# Editing a minibinder against a 5'(3')-deoxyribonucleotidase

Target, a 5'(3')-deoxyribonucleotidase from Pseudomonadota: MAPKLILLDQDGVLADFEQGVRQLWQQTYEQPLPLAERRHFYLCDDMAPQYHQQLAQIYSSKGFFSSLPPMRHGIAAARRLLEAGHDVRICTSPIQAYHYCVAEKFDWVCQHLGEDWLQRIILAKDKTWVRGDILIDDKPQISGSLIPQWQHWIYDQPYNRSQTKQRRVNWAQPETWSELLQ

Starting binder, 69 residues: MSKEEKYKLKKFKEEVIQYVESLGKENEFIENAIFFNKLASELGLDDEAYEEATEFFAEYMKELKRRRR

Predicted complex (target, then binder):
């Protein structure tokens, strides 16, 4: 396969944001995250309004983003894509409400992928400004001010399974992405 | 679960306990989670062993909180 510029989202693709919320929620409030079914990209949209402030406190906690568990098989997939000759970048959007989010996203990449991956990080609120061939991202719709150059391959998550037009990727299902390794 | 994965899981549990208790980290959930996730990646746990490791960690953090009482 000809080399591609592959953009990987961080949260929900490489870093398990939802599991991090569940773990810190249980630790902080001593009860399971009050969430029955995932239907929407944002957790708050699947939770009763009474929990929204507690949720905001969780993902604004110092160290939260640096402590996120890795998505199963995601770190290995990122390394294999790079070894196959692709240009691999981490294209991530920081949350505006948390001052340390950017630094902790960098810390997370350093911890799990190594210092030599820090140069591959792209911080973008509007991903349509970012050049690439493929964007692997779990967000159902990625909008912005430009017509994107990349093709959106949707990363398989419960809240995006109604999306049937995008190519789906799941790191644990090699057939969904292994053509990139040829 | 294979013998290799059982051994990895046993080593994981022992190293987490040693880290938490020898460094006085009983009250540092975030730091313990960082160590847990790093160690799980280094040991290369399969999906079944990883699920058990996650359950162990959650129960261990609850136990540490209870000890403070």
């Amino acid at each position: 396969m000809a080399p591609k510029l592959i953009l990987l989202d961080q949260d929900g693709v490489l870093a398990d944001f939802e599991q991090g919320v569940r773990q810190l929620w249980q630790q902080t409030y001593e009860q399971p995250l009050p969430l029955a079914e995932r239907r929407h990209f944002y957790l708050c949209d699947d939770m009763a309004p009474q929990y929204h402030q507690q949720l905001a406190q969780i993902y604004s906690s110092k160290g939260f983003f640096s402590s996120l568990p890795p998505m199963r098989h995601g770190i290995a997939a990122a390394r294999r894509l790079l070894e196959a000759g692709h240009d691999v970048r981490i294209c991530t959007s920081p949350i505006q409400a948390y001052h340390y989010c950017v630094a902790e996203k960098f810390d997370w990449v350093c911890q799990h992928l190594g210092e030599d991956w820090l140069q591959r990080i792209i911080l973008a609120k509007d991903k349509t400004w970012v050049r690439g061939d493929i964007l692997i991202d779990d967000k159902p719709q990625i909008s912005g001010s430009l017509i994107p150059q990349w093709q959106h391959w949707i990363y398989d998550q419960p809240y995006n399974r109604s999306q049937t037009k995008q190519r789906r990727v799941n790191w644990a299902q090699p057939e969904t992405w292994s053509e990139l390794l040829q | 679960m294979s013998k290799e994965e059982k051994y990895k899981l046993k080593k994981f549990k022992e190293e987490v306990i040693q880290y938490v208790e020898s460094l006085g980290k009983e009250n540092e959930f975030i730091e313990n989670a960082i160590f847990f996730n790093k160690l799980a990646s280094e040991l290369g746990l399969d999906d079944e062993a990883y699920e058990e490791a996650t359950e162990f960690f959650a129960e261990y953090m609850k136990e540490l909180k209870r000890r403070r009482r």

The site on the target combines helical residues (Q23, L24, Q27, S66, S67) with loop residues (E30, G63, P69, P70, R72, H73). The binder meets it through helix 2, helix 3 and the loop between them. All structures and outcomes here are model predictions, and none has been checked by experiment. Each trial edits the current lead, initially the starting binder, and is compared with it.

## Trial 1: I34->P

Binder I34, in helix 2, rests against target S66 and S67. The predicted effect of I34->P is a large impairment. The variant has no reliable placement on the target, plausibly because proline both distorts the helix and covers less surface. The edit is dropped.

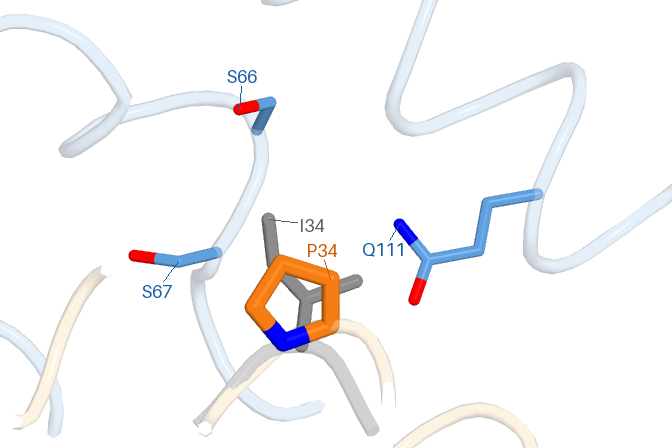
I34->P beside target S66, S67 and Q111, with the old side chain gray, the new one orange and target residues blue. The close-ups each come from a single predicted structure, whose polar contacts are dashed; the text goes by what most predictions agree on, which may be fewer bonds.

## Trial 2: I34->S + D46->Y

Binder I34, against target S66 and S67, changes along with loop residue D46, which grazes target R72. Predicted affinity stands far below that of the current lead. No dependable binding mode emerges. Serine may leave a gap, but either edit could be responsible, and neither is kept.

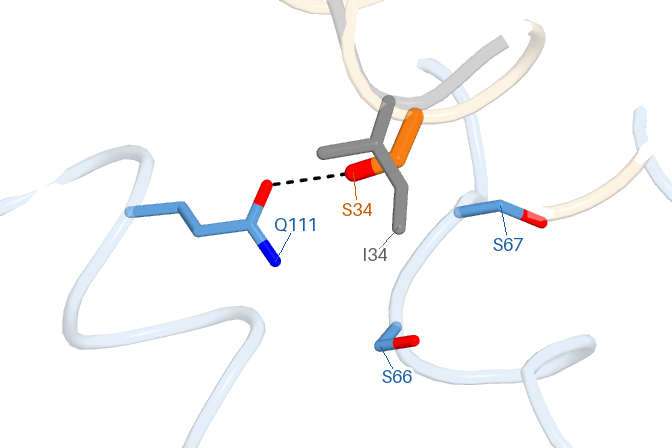
I34->S beside target S66, S67 and Q111.

## Trial 3: I30->L

Binder I30, in helix 2, contacts target L24, G63 and S67. With I30->L, computed binding moves downward. Leucine reaches the same residues, while binder K62 loses its contact with target Q26. The different branching may shift how the binder sits in this background. Isoleucine stays.

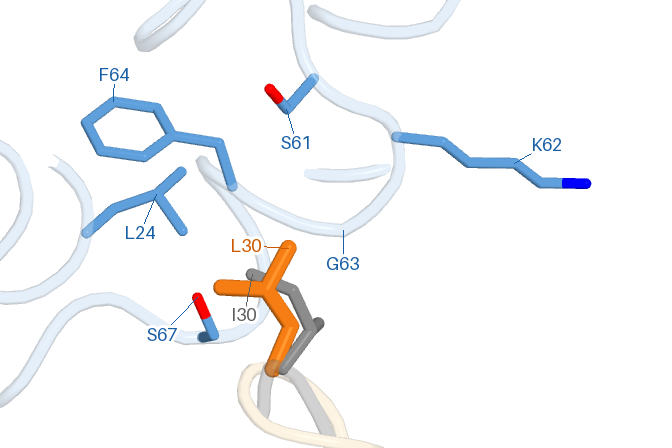
I30->L beside target L24, G63, F64 and S67.

## Trial 4: D46->F

Binder D46 lies in the loop before helix 3, at the edge of target R72. The prediction for D46->F is much poorer binding. The complex becomes uncertain, which so marginal a contact does not explain. Aspartate may instead help shape the loop, and it is retained.

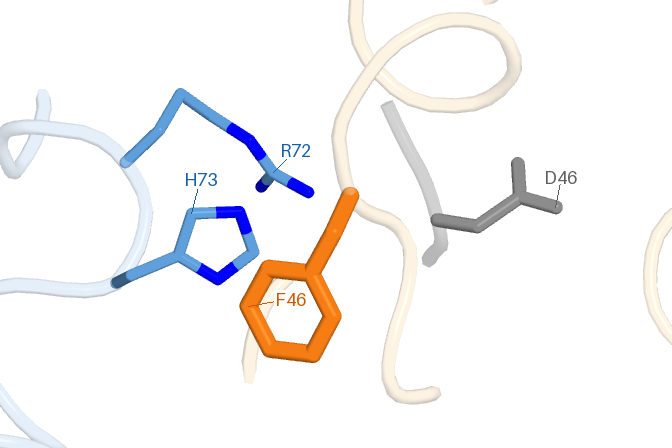
D46->F, laid onto the earlier design's pose, with target R72 and H73.

## Trial 5: F29->I

The ring of binder F29, in helix 2, lies across target Q23, L24 and Q27. F29->I is a probable large impairment. The model cannot place the variant with confidence. Isoleucine is still hydrophobic but presumably lacks the broad, flat face needed to span these residues. F29 stays.

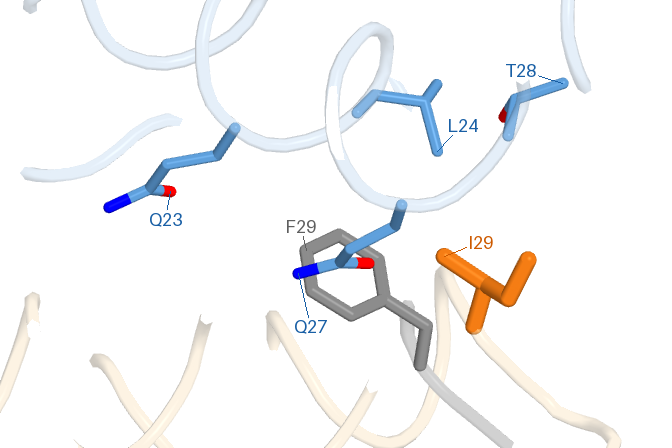
F29->I beside target Q23, L24, Q27 and T28.

## Trial 6: I30->E + I34->Y

Binder I30 touches target L24, G63 and S67, and binder I34 touches target S66 and S67. Modelled affinity after both edits falls well below that of the current lead. No clear docking remains. A partly buried charge at 30 or a crowding ring at 34 could account for this, and both are discarded.

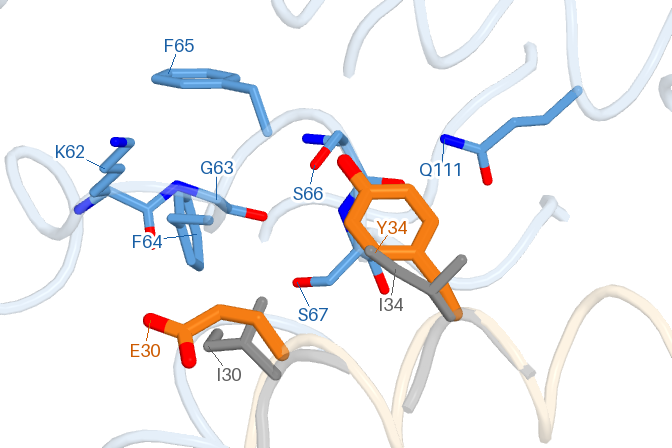
I30->E + I34->Y, laid onto the earlier design's pose, with target G63, F64, S66, S67 and Q111.

## Trial 7: K38->R

Binder K38, in helix 2, only brushes target H112. With K38->R, predicted binding moves upward. The arginine makes no persistent target contact, although binder N37 gains a hydrogen bond to the backbone of target L68. Any benefit therefore seems indirect. This variant becomes the current lead.

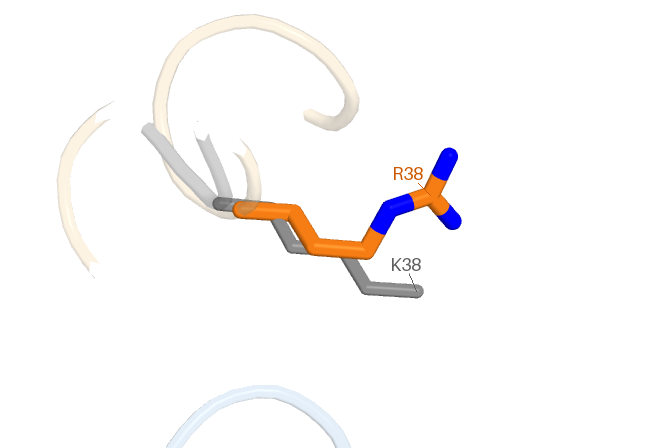
K38->R, with no target residue close enough to be drawn.

## Trial 8: A33->R + S41->T

In helix 2, binder A33 grazes target S67, and binder S41 has no lasting target contact. The computed result is improved binding. R33 hydrogen-bonds to the backbone of target G20, F64 and S67 and to the side chains of Q23 and S67, and lies against G20, S67 and P69. Binder T41 just reaches target P70, while binder I30 loses target L24.

Arginine's length and hydrogen-bond donors seem well suited to this recess of carbonyls, though the trial does not separate the edits. Both are carried forward.

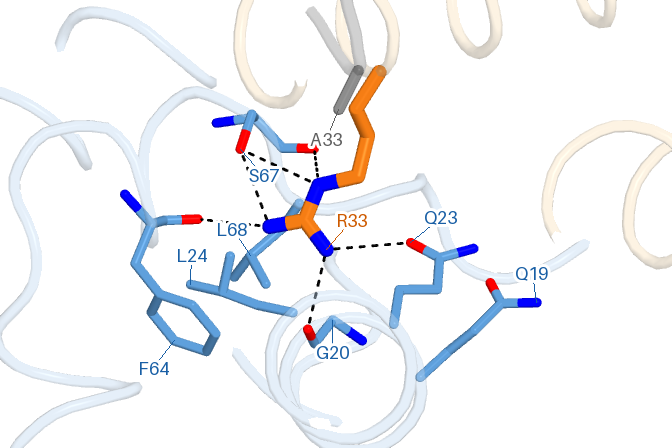
A33->R among target G20, Q23, F64 and S67.

## Trial 9: I34->A

In the current lead, binder I34 leans on target S67. I34->A is predicted to impair binding severely. The variant finds no trustworthy position. Since alanine favors helices, the loss points to missing side-chain bulk, which fits the proline and serine variants too. I34 stays.

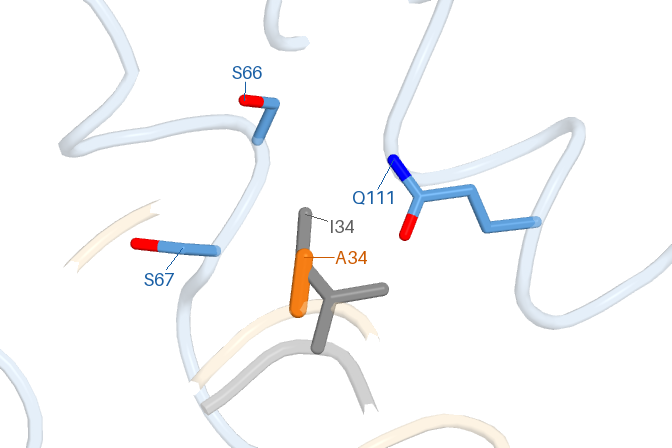
I34->A beside target S66, S67 and Q111.

## Trial 10: R33->N

Binder R33 hydrogen-bonds to target G20, Q23, F64 and S67. Expected affinity after R33->N stands far below that of the current lead. The binding mode is no longer well defined. Asparagine can donate hydrogen bonds but is probably too short to reach these partners. R33 is retained.

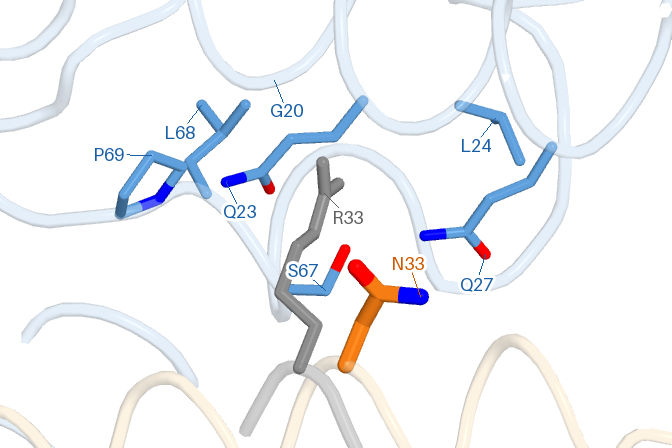
R33->N beside target G20, Q23, S67 and P69.

## Trial 11: D47->K + R69->F

Binder D47, in helix 3, forms a salt bridge with target R72 and a hydrogen bond with H73. The binder's terminal R69 pairs with target E30. Predicted binding moves sharply downward, with no reliable complex. Both ion pairs are removed, and lysine may also repel target R72, but the contributions cannot be separated. Neither edit is kept.

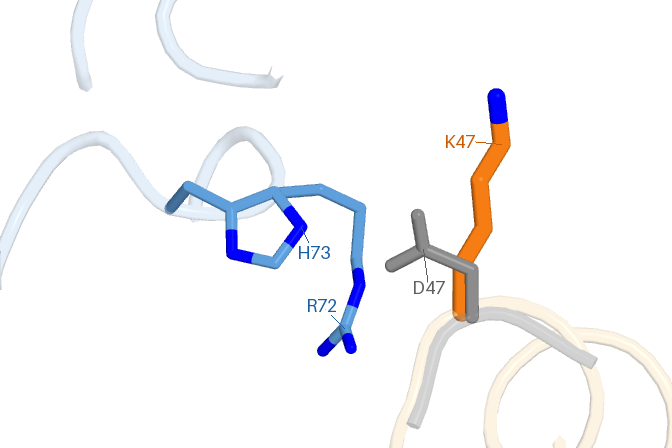
D47->K, laid onto the earlier design's pose, with target R72 and H73.

## Trial 12: R33->H + L45->Y

Binder R33 bonds to the target around Q23 and S67, and the backbone of binder loop residue L45 hydrogen-bonds to target R72. The modelled outcome is much poorer binding, and the placement is uncertain. Histidine, like asparagine, may lack the reach, while tyrosine could disturb the loop. Both edits are dropped.

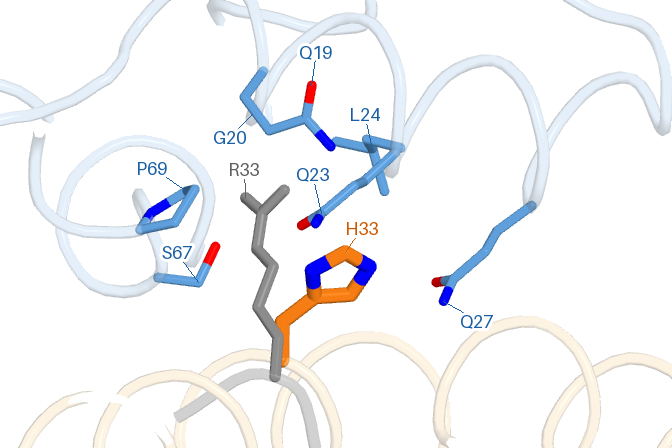
R33->H beside target G20, Q23, S67 and P69.

## Trial 13: F29->L + R69->E

Binder F29 covers target Q23, L24 and Q27, and binder R69 pairs with target E30. Together the edits are a probable large impairment. No convincing arrangement is found. Leucine lacks the ring and glutamate would face a like charge, so either could contribute. The current lead stands.

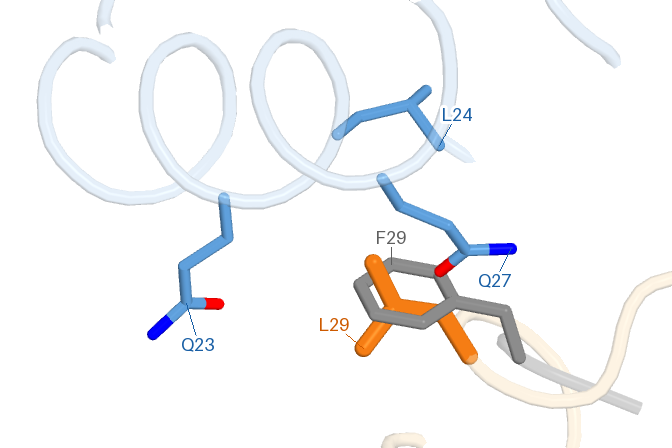
F29->L beside target Q23, L24 and Q27.

## Trial 14: I34->A + K62->A

Binder I34 contacts target S67, and binder K62, in helix 3, contacts target Q26. Computed affinity lies far below that of the current lead, without a dependable docking. I34->A alone behaves likewise, so little can be learned about binder K62. Neither edit is kept.

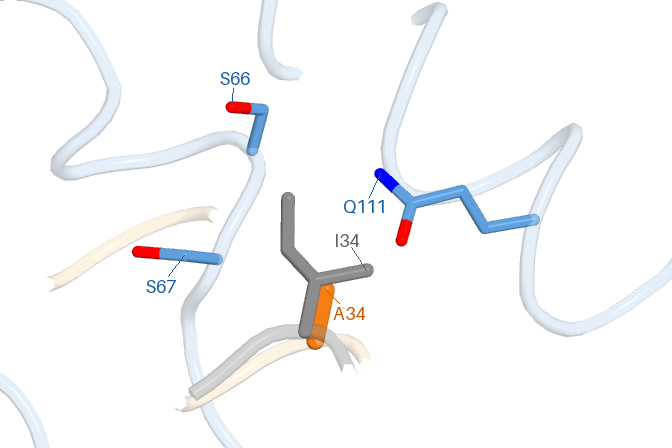
I34->A, laid onto the earlier design's pose, with target S66, S67 and Q111.

## Trial 15: I30->F + R33->N

Binder I30 sits against target G63 and S67, beside the hydrogen bonds of binder R33. Predicted binding moves steeply downward, and the complex is poorly defined. R33->N suffices for such a loss, leaving the effect of phenylalanine unknown. Both edits are discarded.

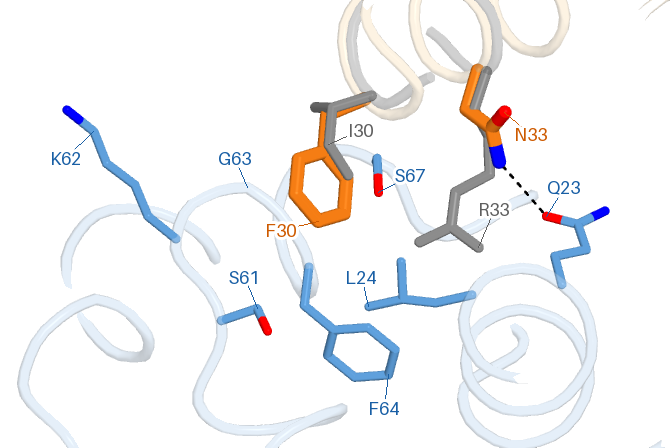
I30->F + R33->N with target Q23, L24, G63, F64 and S67.

## Trial 16: F29->I + R69->K

Binder F29 spans target Q23, L24 and Q27, while binder R69 forms a salt bridge with target E30. Much poorer binding is predicted, with no secure placement. Lysine preserves the charge, but the known cost of F29->I masks its effect. The current lead is unchanged.

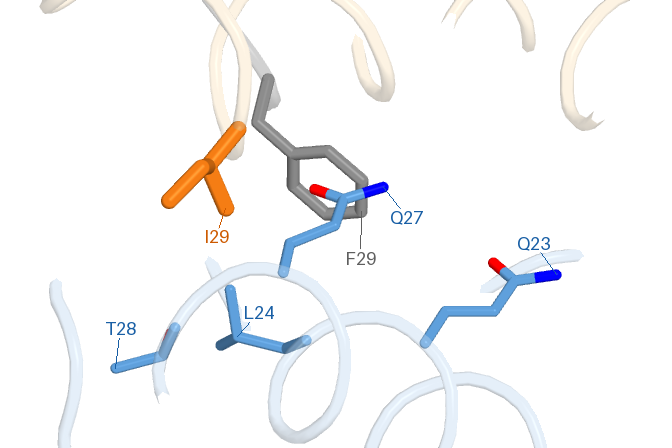
F29->I beside target Q23, L24, Q27 and T28.

## Trial 17: L23->K + A58->M

Neither binder L23, in helix 1, nor binder A58, in helix 3, touches the target consistently. The pair is a probable improvement. Binder M58 reaches target Q23, while binder K23 stays clear of the interface. Binder I30 regains target L24, N37 trades target P69 and P70 for H112, and K65 adds a hydrogen bond to the backbone of target T28. Binder R33 loses its bond to target F64.

The flexible methionine may fill space that alanine leaves open, although neither edit is tested alone. Both enter the current lead.

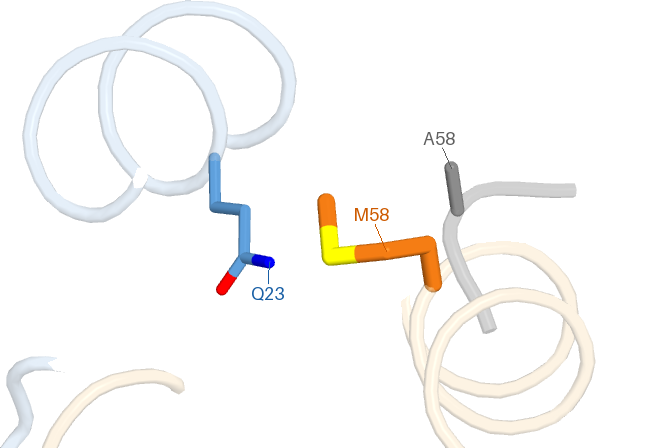
A58->M beside target Q23.

## Trial 18: E28->T + I30->L

Binder E28, in the loop before helix 2, has no regular target contact, and binder I30 now touches target L24 and G63. Predicted affinity stands above that of the current lead. Binder L30 keeps those contacts and adds target F64, while binder T28 makes none. Binder T41 gains a hydrogen bond to target Q111, binder Y50 meets target P69, and binder R33 loses contact with it.

I30->L alone is unfavorable in trial 3, so either the intervening edits change how leucine fits or E28->T supplies the gain. Both edits are kept.

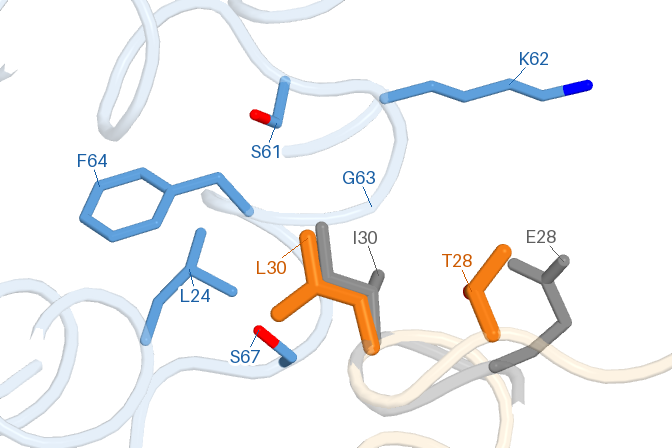
E28->T + I30->L with target L24, G63, F64 and S67.

## Final design

The best design carries L23->K + E28->T + I30->L + A33->R + K38->R + S41->T + A58->M. It is predicted to bind far better than the starting binder, with a confidently modelled interface.

Final sequence: MSKEEKYKLKKFKEEVIQYVESKGKENTFLENRIFFNRLATELGLDDEAYEEATEFFMEYMKELKRRRR

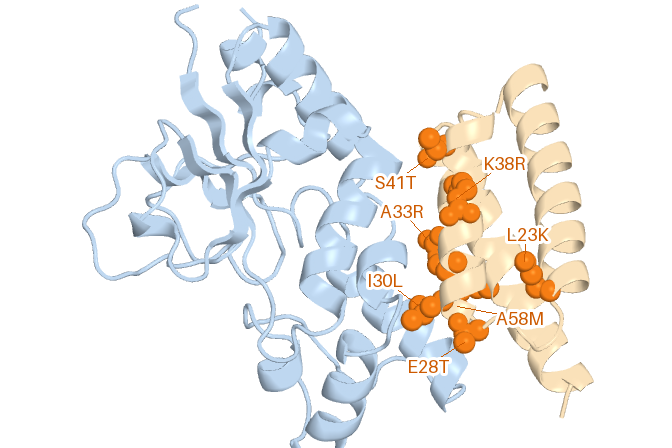
The final complex, with the target pale blue, the binder pale orange and side chains that differ from the start as orange spheres.

## What the predictions favor

Binder helix 2 carries the center of the interface. The predictions favor an aromatic ring at 29 over target Q23, L24 and Q27, and isoleucine at 34 against target S66 and S67. Position 30 suits a branched aliphatic residue near target L24 and G63, with the choice of leucine or isoleucine apparently depending on context. Position 33 favors a long hydrogen-bond donor, and in the final design its arginine bonds to target Q23 and rests on S67. Binder N37 bonds to the backbone of target S67 and L68, while binder R38 and T41 meet target Q111.

Helix 3 and the tail supply complementary flanks, although the evidence for individual residues is weaker. Acidic binder D47 and E51 face target R72, with D47 also bonding to H73, and basic binder K65 and R69 face target E30. Binder Y50 covers target P69 and P70, and binder M58 touches target Q23.

Single edits argue against isoleucine at binder position 29, asparagine at 33, proline or alanine at 34, and phenylalanine at 46. Charge reversals at 47 and 69 also look unfavorable, but appear only alongside other edits.